Designing a minibinder against an exonuclease domain-containing protein

The target is an exonuclease domain-containing protein, with this sequence: MNRFAVIDTETTWGDAVMSVGIVIADAVTFELIDKRYYILMPFKDHGGMYTDALYANGIKPDLECSREQAMADLTDFLSNHGATAMFAYNAAFDCRHLPELNHLDWYDIMKVAAYRQHNSSIPDCADCYGTGRLKRGYGVESIYRMLSKERQYCELHNALTDAIDELMIMKLLDHEIDKYTLARI

The starting binder has this sequence: MEEVFQSFVRAARENTPELSPEEAREEIEFLFKKLEKFLREEQGFNDEQVRRFKERVLRELAK

Predicted complex (target, then binder):
């Protein structure tokens, strides 16, 4: 594996995908190589918890288009970068929402980031389930704050910036990419 | 509203696959707080409607 993708989706309360953010990273250095952001239309029947974040901080999509067009562009984007490994935070969620990509290999960042066995920054006093998973504070915002020590960090819940932040979580965990074999879904 | 119900049930299962029934209930209660706000504030649910929705969710997840 020379390159991998980190992907994030934002959905309506009715489980329709509103947006997709994706980054391509180097599998050795974890440096960001390229990125794309899609807003999918139509989706606005219910909206979702984070509809207001779609254009946060002046972020513009590379495409604002139909799901069909977005998924075609995304497929070409992945192919052009040779990226066949998909990483997501709670990856079963994103994989289920993107069946067009279910033929790729999927890895769950949360299986590393939110588990005492794999994240040495989790305090000894933290409350965990028997599996080692944090009972609370297992989400992107809390884990990013923990690893970066940037206590004022706020997750935007924009699919592109969240994908970038999830890549940073992987970088800060400082494991080799092969560690994530345990997180394959 | 059926889509919202099914969406929450799927998400809750994804968050609790390794948990005992008691641990799963604890986690589901936590996750439901976000949905409860939506039901009350955007869908106009009263207390009874919220309780019935949550009870339905818990029954489905117990299967």
């Amino acid at each position: 594996m020379n390159r991998f993708a980190v992907i994030d989706t934002e959905t309506t309360w009715g489980d329709a995908v509103m947006s997709v953010g994706i980054v391509i990273a180097d599998a050795v250095t974890f440096e960001l190589i390229d990125k794309r952001y899609y807003i999918l239309m139509p989706f606005k029947d219910h909206g979702g918890m984070y509809t207001d974040a779609l254009y946060a901080n002046g972020i513009k999509p590379d495409l604002e288009c139909s799901r069909e067009q977005a998924m075609a562009d995304l497929t070409d984007f992945l192919s052009n970068h040779g990226a066949t490994a998909m990483f997501a935070y709670n990856a079963a969620f994103d994989c289920r929402h993107l069946p067009e990509l279910n033929h790729l290999d999927w890895y769950d960042i949360m299986k590393v980031a939110a588990y005492r066995q794999h994240n040495s920054s989790i305090p000894d006093c933290a409350d965990c389930y028997g599996t080692g998973r944090l009972k609370r504070g297992y989400g992107v915002e809390s884990i990013y704050r923990m690893l970066s020590k940037e206590r004022q960090y706020c997750e935007l819940h924009n699919a592109l910036t969240d994908a970038i932040d999830e890549l940073m979580i992987m970088k800060l965990l400082d494991h080799e990419i092969d560690k994530y074999t345990l997180a394959r879904i | 509203m059926e889509e919202v119900f099914q969406s929450f049930v799927r998400a809750a299962r994804e968050n609790t696959p390794e948990l005992s029934p008691e641990e799963a209930r604890e986690e589901i209660e936590f996750l439901f707080k976000k949905l409860e706000k939506f039901l009350r504030e955007e869908q106009g649910f009263n207390d009874e409607q919220v309780r019935r929705f949550k009870e339905r969710v818990l029954r489905e997840l117990a299967k």

All the structures and changes in binding described here come from prediction, and none from experiment.

The first variant, E26Y in the binder's second helix, is expected to hurt binding. The glutamate only grazes the target's K135 and R136, and with tyrosine there the complex can no longer be modelled reliably. Losing a negative charge near basic side chains may matter, as may the ring's bulk, but so slight a contact does not settle the cause. The starting design remains the incumbent.

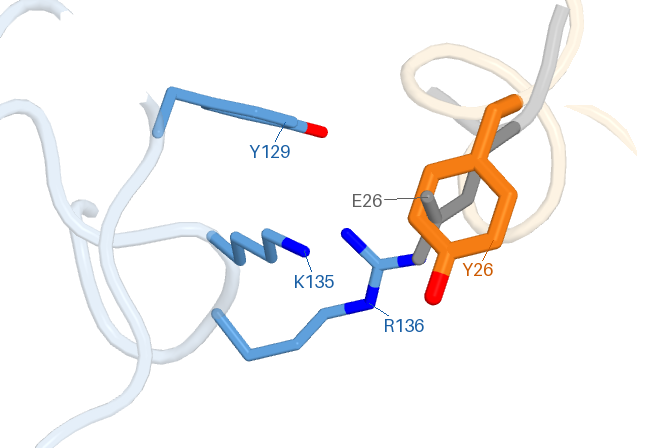
E26Y laid onto the earlier design's pose near the target's Y129, K135 and R136, with the old side chain gray, the new one orange and target residues blue. Each close-up shows one of several predicted models, with close polar atoms joined by dashes; a bond that most other predictions lack is treated as absent in the text.

With S7G, in the first helix, predicted binding is stronger. The serine lies against the target's D15 and hydrogen-bonds to it, whereas glycine hardly reaches it. Meanwhile, the binder's E3 gains contact with target G14, and its A11 with target F93. Removing the side chain may let the helix settle closer, repaying the lost hydrogen bond. This variant becomes the incumbent.

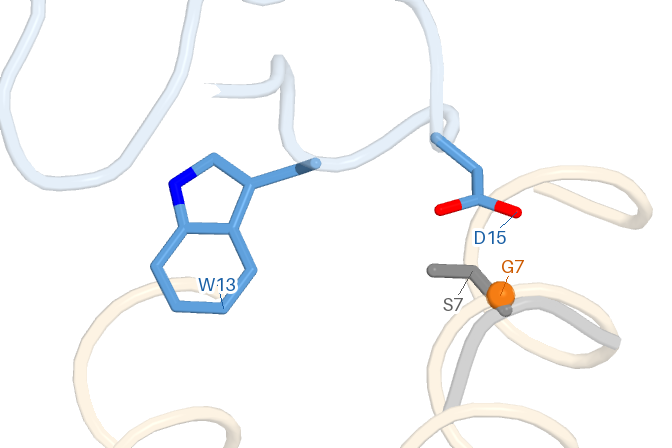
S7G beside the target's W13 and D15.

E18Y, in the loop between the binder's first two helices, is expected to hurt badly. The glutamate forms a salt bridge with the target's K111 and a hydrogen bond with its Y115. Tyrosine has no charge to offer the lysine and needs much more room, either of which could explain why this variant has no dependable docked structure. E18 stays.

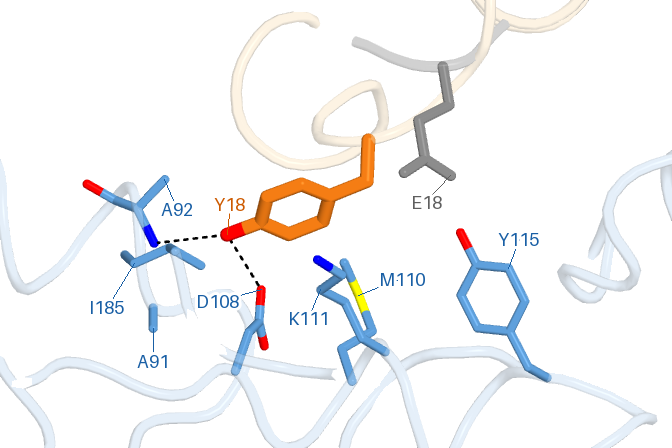
E18Y with target residues including M110, K111 and Y115.

Predicted binding is much weaker for R10H/E27Q. In the first helix, the binder's R10 pairs with target D15 and rests against target R96, despite their like charges. In the second, E27 forms salt bridges with the target's R133 and R136, hydrogen-bonds to its Y129 and Y138, and lies against the Y138 ring. The variant cannot be placed with confidence. Both replacements probably give up charge pairing, so neither can be blamed alone, and both are dropped.

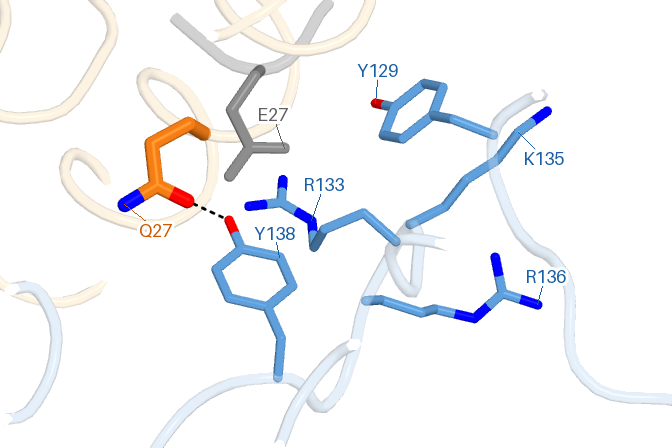
E27Q among the target's Y129, R133, K135, R136 and Y138.

N15L, toward the end of the first helix, is expected to help. The asparagine merely brushes the target's R133 and Y138. Leucine nestles against target N90 and M110, and its backbone hydrogen-bonds to R133. A nonpolar side chain suits the methionine and seems to fill space that asparagine leaves unused. The binder's E14 loses some close contact with target R96 but keeps its salt bridge. L15 joins G7 in the incumbent.

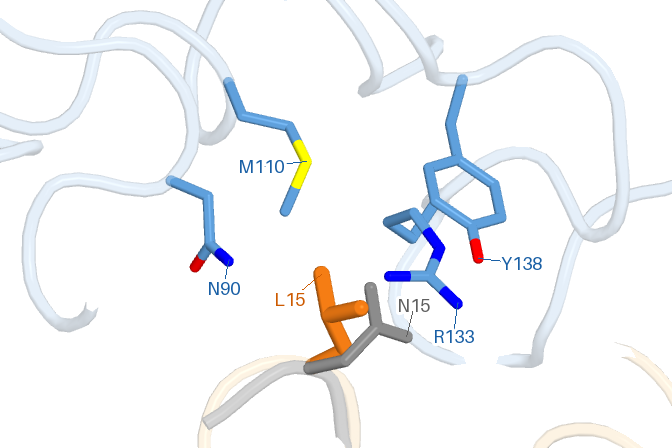
N15L with the target's N90, M110, R133 and Y138.

Next door, E14I weakens predicted binding. Isoleucine keeps the glutamate's contacts with the target's A92 and F93, but cannot make its salt bridge to R96, and the binder's L15 also loses contact with target N90. Glutamate apparently does two jobs here, covering a nonpolar patch with its methylenes and meeting the arginine with its tip. The incumbent keeps E14.

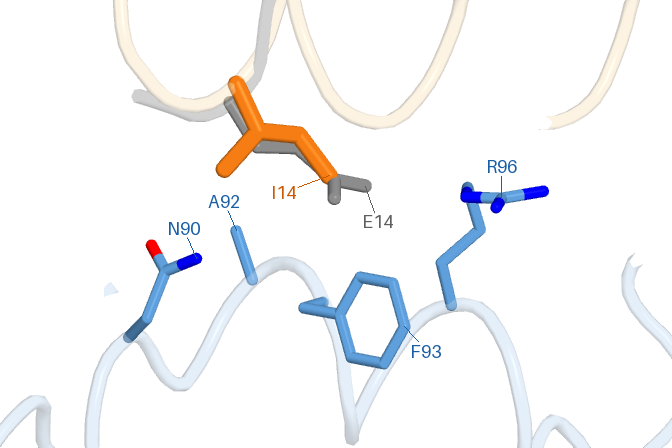
E14I with the target's N90, A92, F93 and R96.

The conservative replacement E18Q brings a large drop in predicted binding. In the incumbent, E18 touches the target's T131 as well as bonding to its K111 and Y115; with glutamine, the binder's placement becomes uncertain. Glutamine is almost the same size and can still hydrogen-bond, so this result, together with E18Y, points to the negative charge as the essential feature. The replacement is discarded.

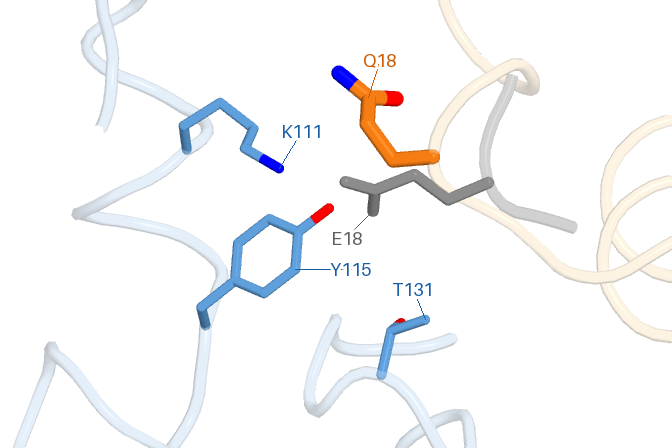
E18Q beside the target's K111, Y115 and T131.

For E3D/F38Y, predicted binding improves. Near the start of the first helix, aspartate keeps the contact with target G14, although it comes close to the like charge of target D45. In the second helix, tyrosine lies against target W13 as phenylalanine does, preserving an aromatic pairing. These contacts offer no clear reason for the gain, and neither replacement is tested alone. Both pass into the incumbent.

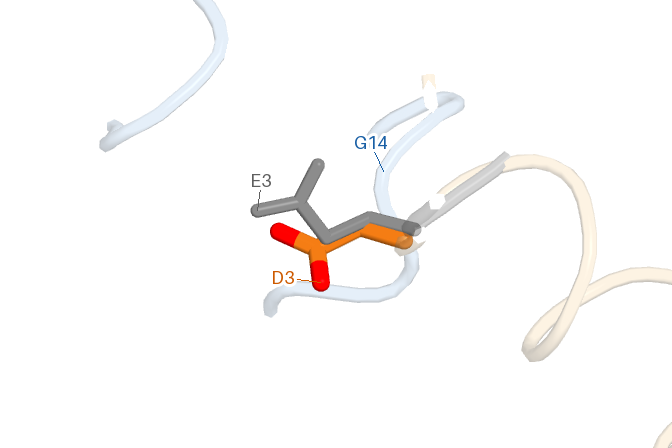
E3D next to the target's G14.

Shortening the binder's E27 to aspartate, E27D, is expected to do considerable harm. The glutamate reaches into the cluster of target Y129, R133, R136 and Y138, and without it no trustworthy pose emerges. Aspartate keeps the charge but is one methylene shorter, which suggests that the carboxylate must be held at the right distance. That is consistent with E27Q contributing to the earlier loss, though it does not prove it. E27 is retained.

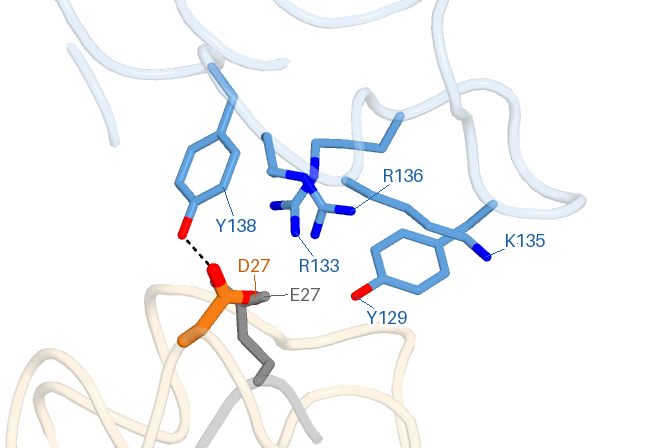
E27D among the target's Y129, R133, K135, R136 and Y138.

R10Y/L35F gives weaker predicted binding. Tyrosine still leans on the target's R96, without arginine's like charge, and phenylalanine in the second helix still meets target W13. Elsewhere, the binder's E26 gains a salt bridge to target K135 and its E27 gains contact with target Y129, while its A11 and E18 lose touch with target F93 and T131, respectively. The larger aromatic surfaces may shift the binder's seating, but their effects cannot be separated. Neither is kept.

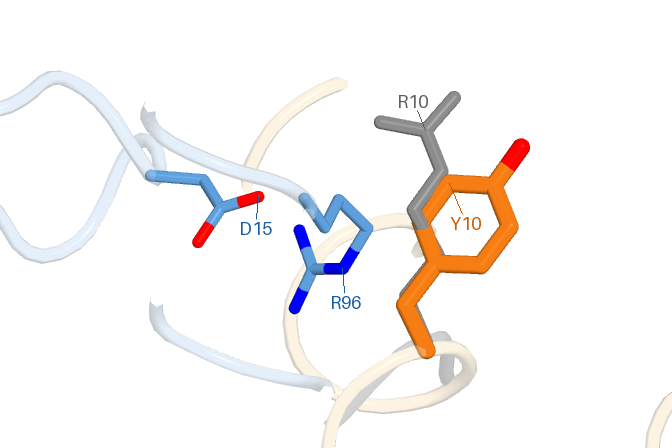
R10Y near the target's D15 and R96.

Binding is predicted to fall sharply with L19F/E26D. In the binder's loop, phenylalanine keeps leucine's contact with target Y129 and also reaches target R133. At position 26, a glancing contact with target R136 gives way to an equally faint one with Y129. The binder's L15 loses its backbone hydrogen bond to R133, and its A11 and E18 again come away from target F93 and T131. The ring may crowd the loop, although the shorter acid could also be responsible. The incumbent stands.

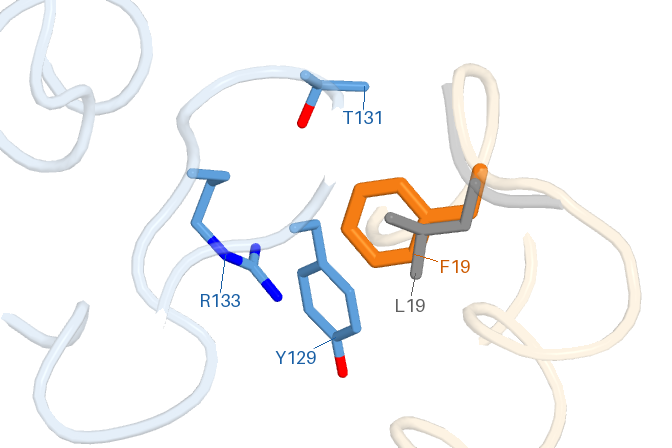
L19F with the target's Y129, T131 and R133.

K34P, within the second helix, strengthens predicted binding. Lysine and proline both lie against the target's M49, so the contacts do not explain the gain. A compact, nonpolar ring may suit the methionine, but proline lacks a backbone NH and usually strains or bends a helix, so I would not generalize from this result. P34 is carried into the incumbent.

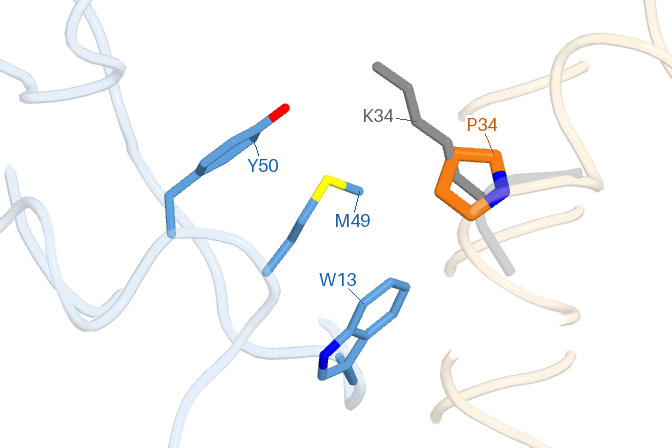
K34P near the target's W13, M49 and Y50.

Earlier in that helix, E23H is expected to hurt. Histidine rests on the target's Y129 just as glutamate does, and no lost contact accounts for the result. One possibility is that an acid better suits this basic stretch of the target, which includes K135, even without a salt bridge. E23 remains.

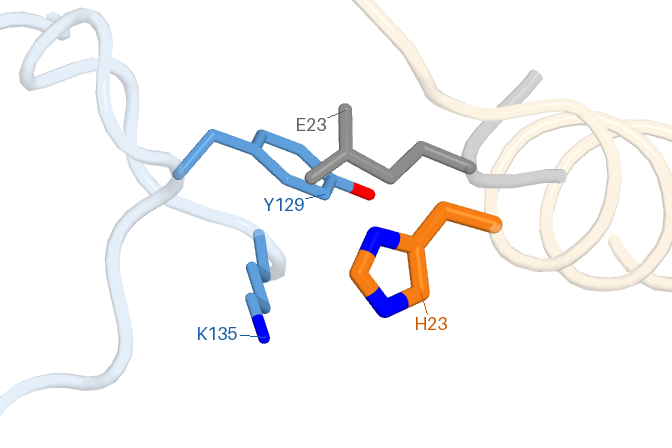
E23H beside the target's Y129 and K135.

L19I leaves predicted binding essentially unchanged. Isoleucine preserves the loop's contact with target Y129, suggesting that either aliphatic shape will serve. The salt bridge from binder R10 to target D15 disappears, but it also comes and goes between models that retain the arginine, so it may be marginal. The incumbent keeps leucine.

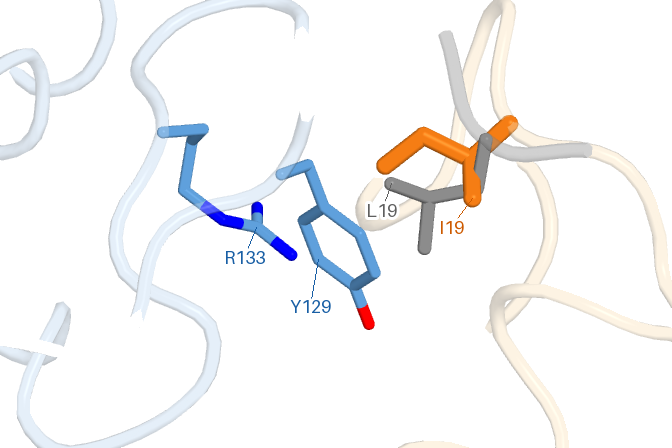
L19I beside the target's Y129 and R133.

The charge reversal E14K is expected to hurt severely. Glutamate lies over the target's A92 and F93 and pairs with its R96, whereas the lysine variant yields no reliable complex. Lysine would presumably face the arginine with a like charge. That fits the smaller loss with E14I, which removes the attraction without adding repulsion. E14 is again retained.

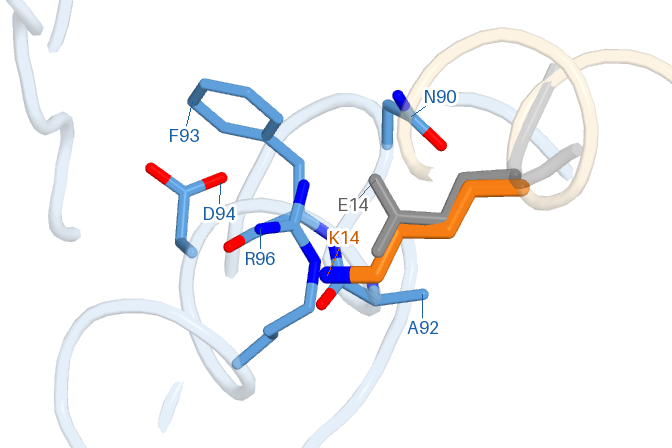
E14K laid onto the earlier design's pose, with the target's N90, A92, F93, D94 and R96.

The best design overall is therefore E3D/S7G/N15L/K34P/F38Y. Its interface is modelled with confidence, and its predicted binding is far stronger than that of the starting design.

Its sequence is: MEDVFQGFVRAARELTPELSPEEAREEIEFLFKPLEKYLREEQGFNDEQVRRFKERVLRELAK

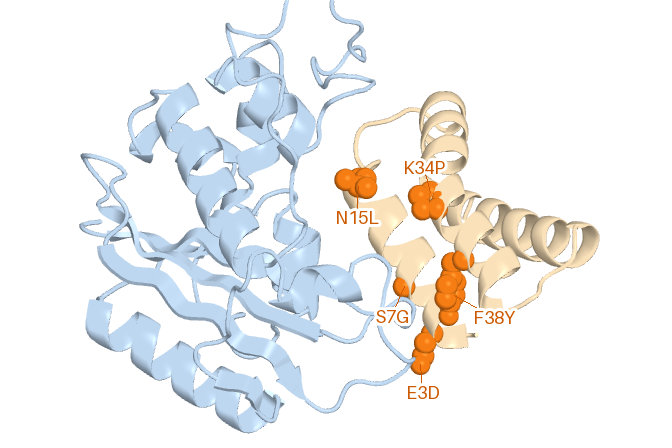
The final complex, with the target pale blue, the binder pale orange and the side chains that differ from the start shown as orange spheres.

For this target, the predictions favor glutamates at binder positions 14, 18 and 27. E14 covers the target's A92 and F93 while pairing with R96, E18 supplies a negative charge to target K111, and E27 has the reach to engage target R136, Y129 and Y138. Around them, the models prefer glycine at binder position 7 and leucine at 15, against target N90 and M110, and accept leucine or isoleucine at 19, against target Y129. The binder's V4, L35 and Y38 surround target W13. P34 and the D3/Y38 pair are also favored, for less evident reasons.

The predictions argue most clearly against neutralizing binder position 18, shortening 27, or neutralizing or reversing the charge at 14. They also favor glutamate over histidine at 23 and over tyrosine at 26. New aromatic rings at 10, 19 and 35 deserve caution, although each appears only alongside another replacement.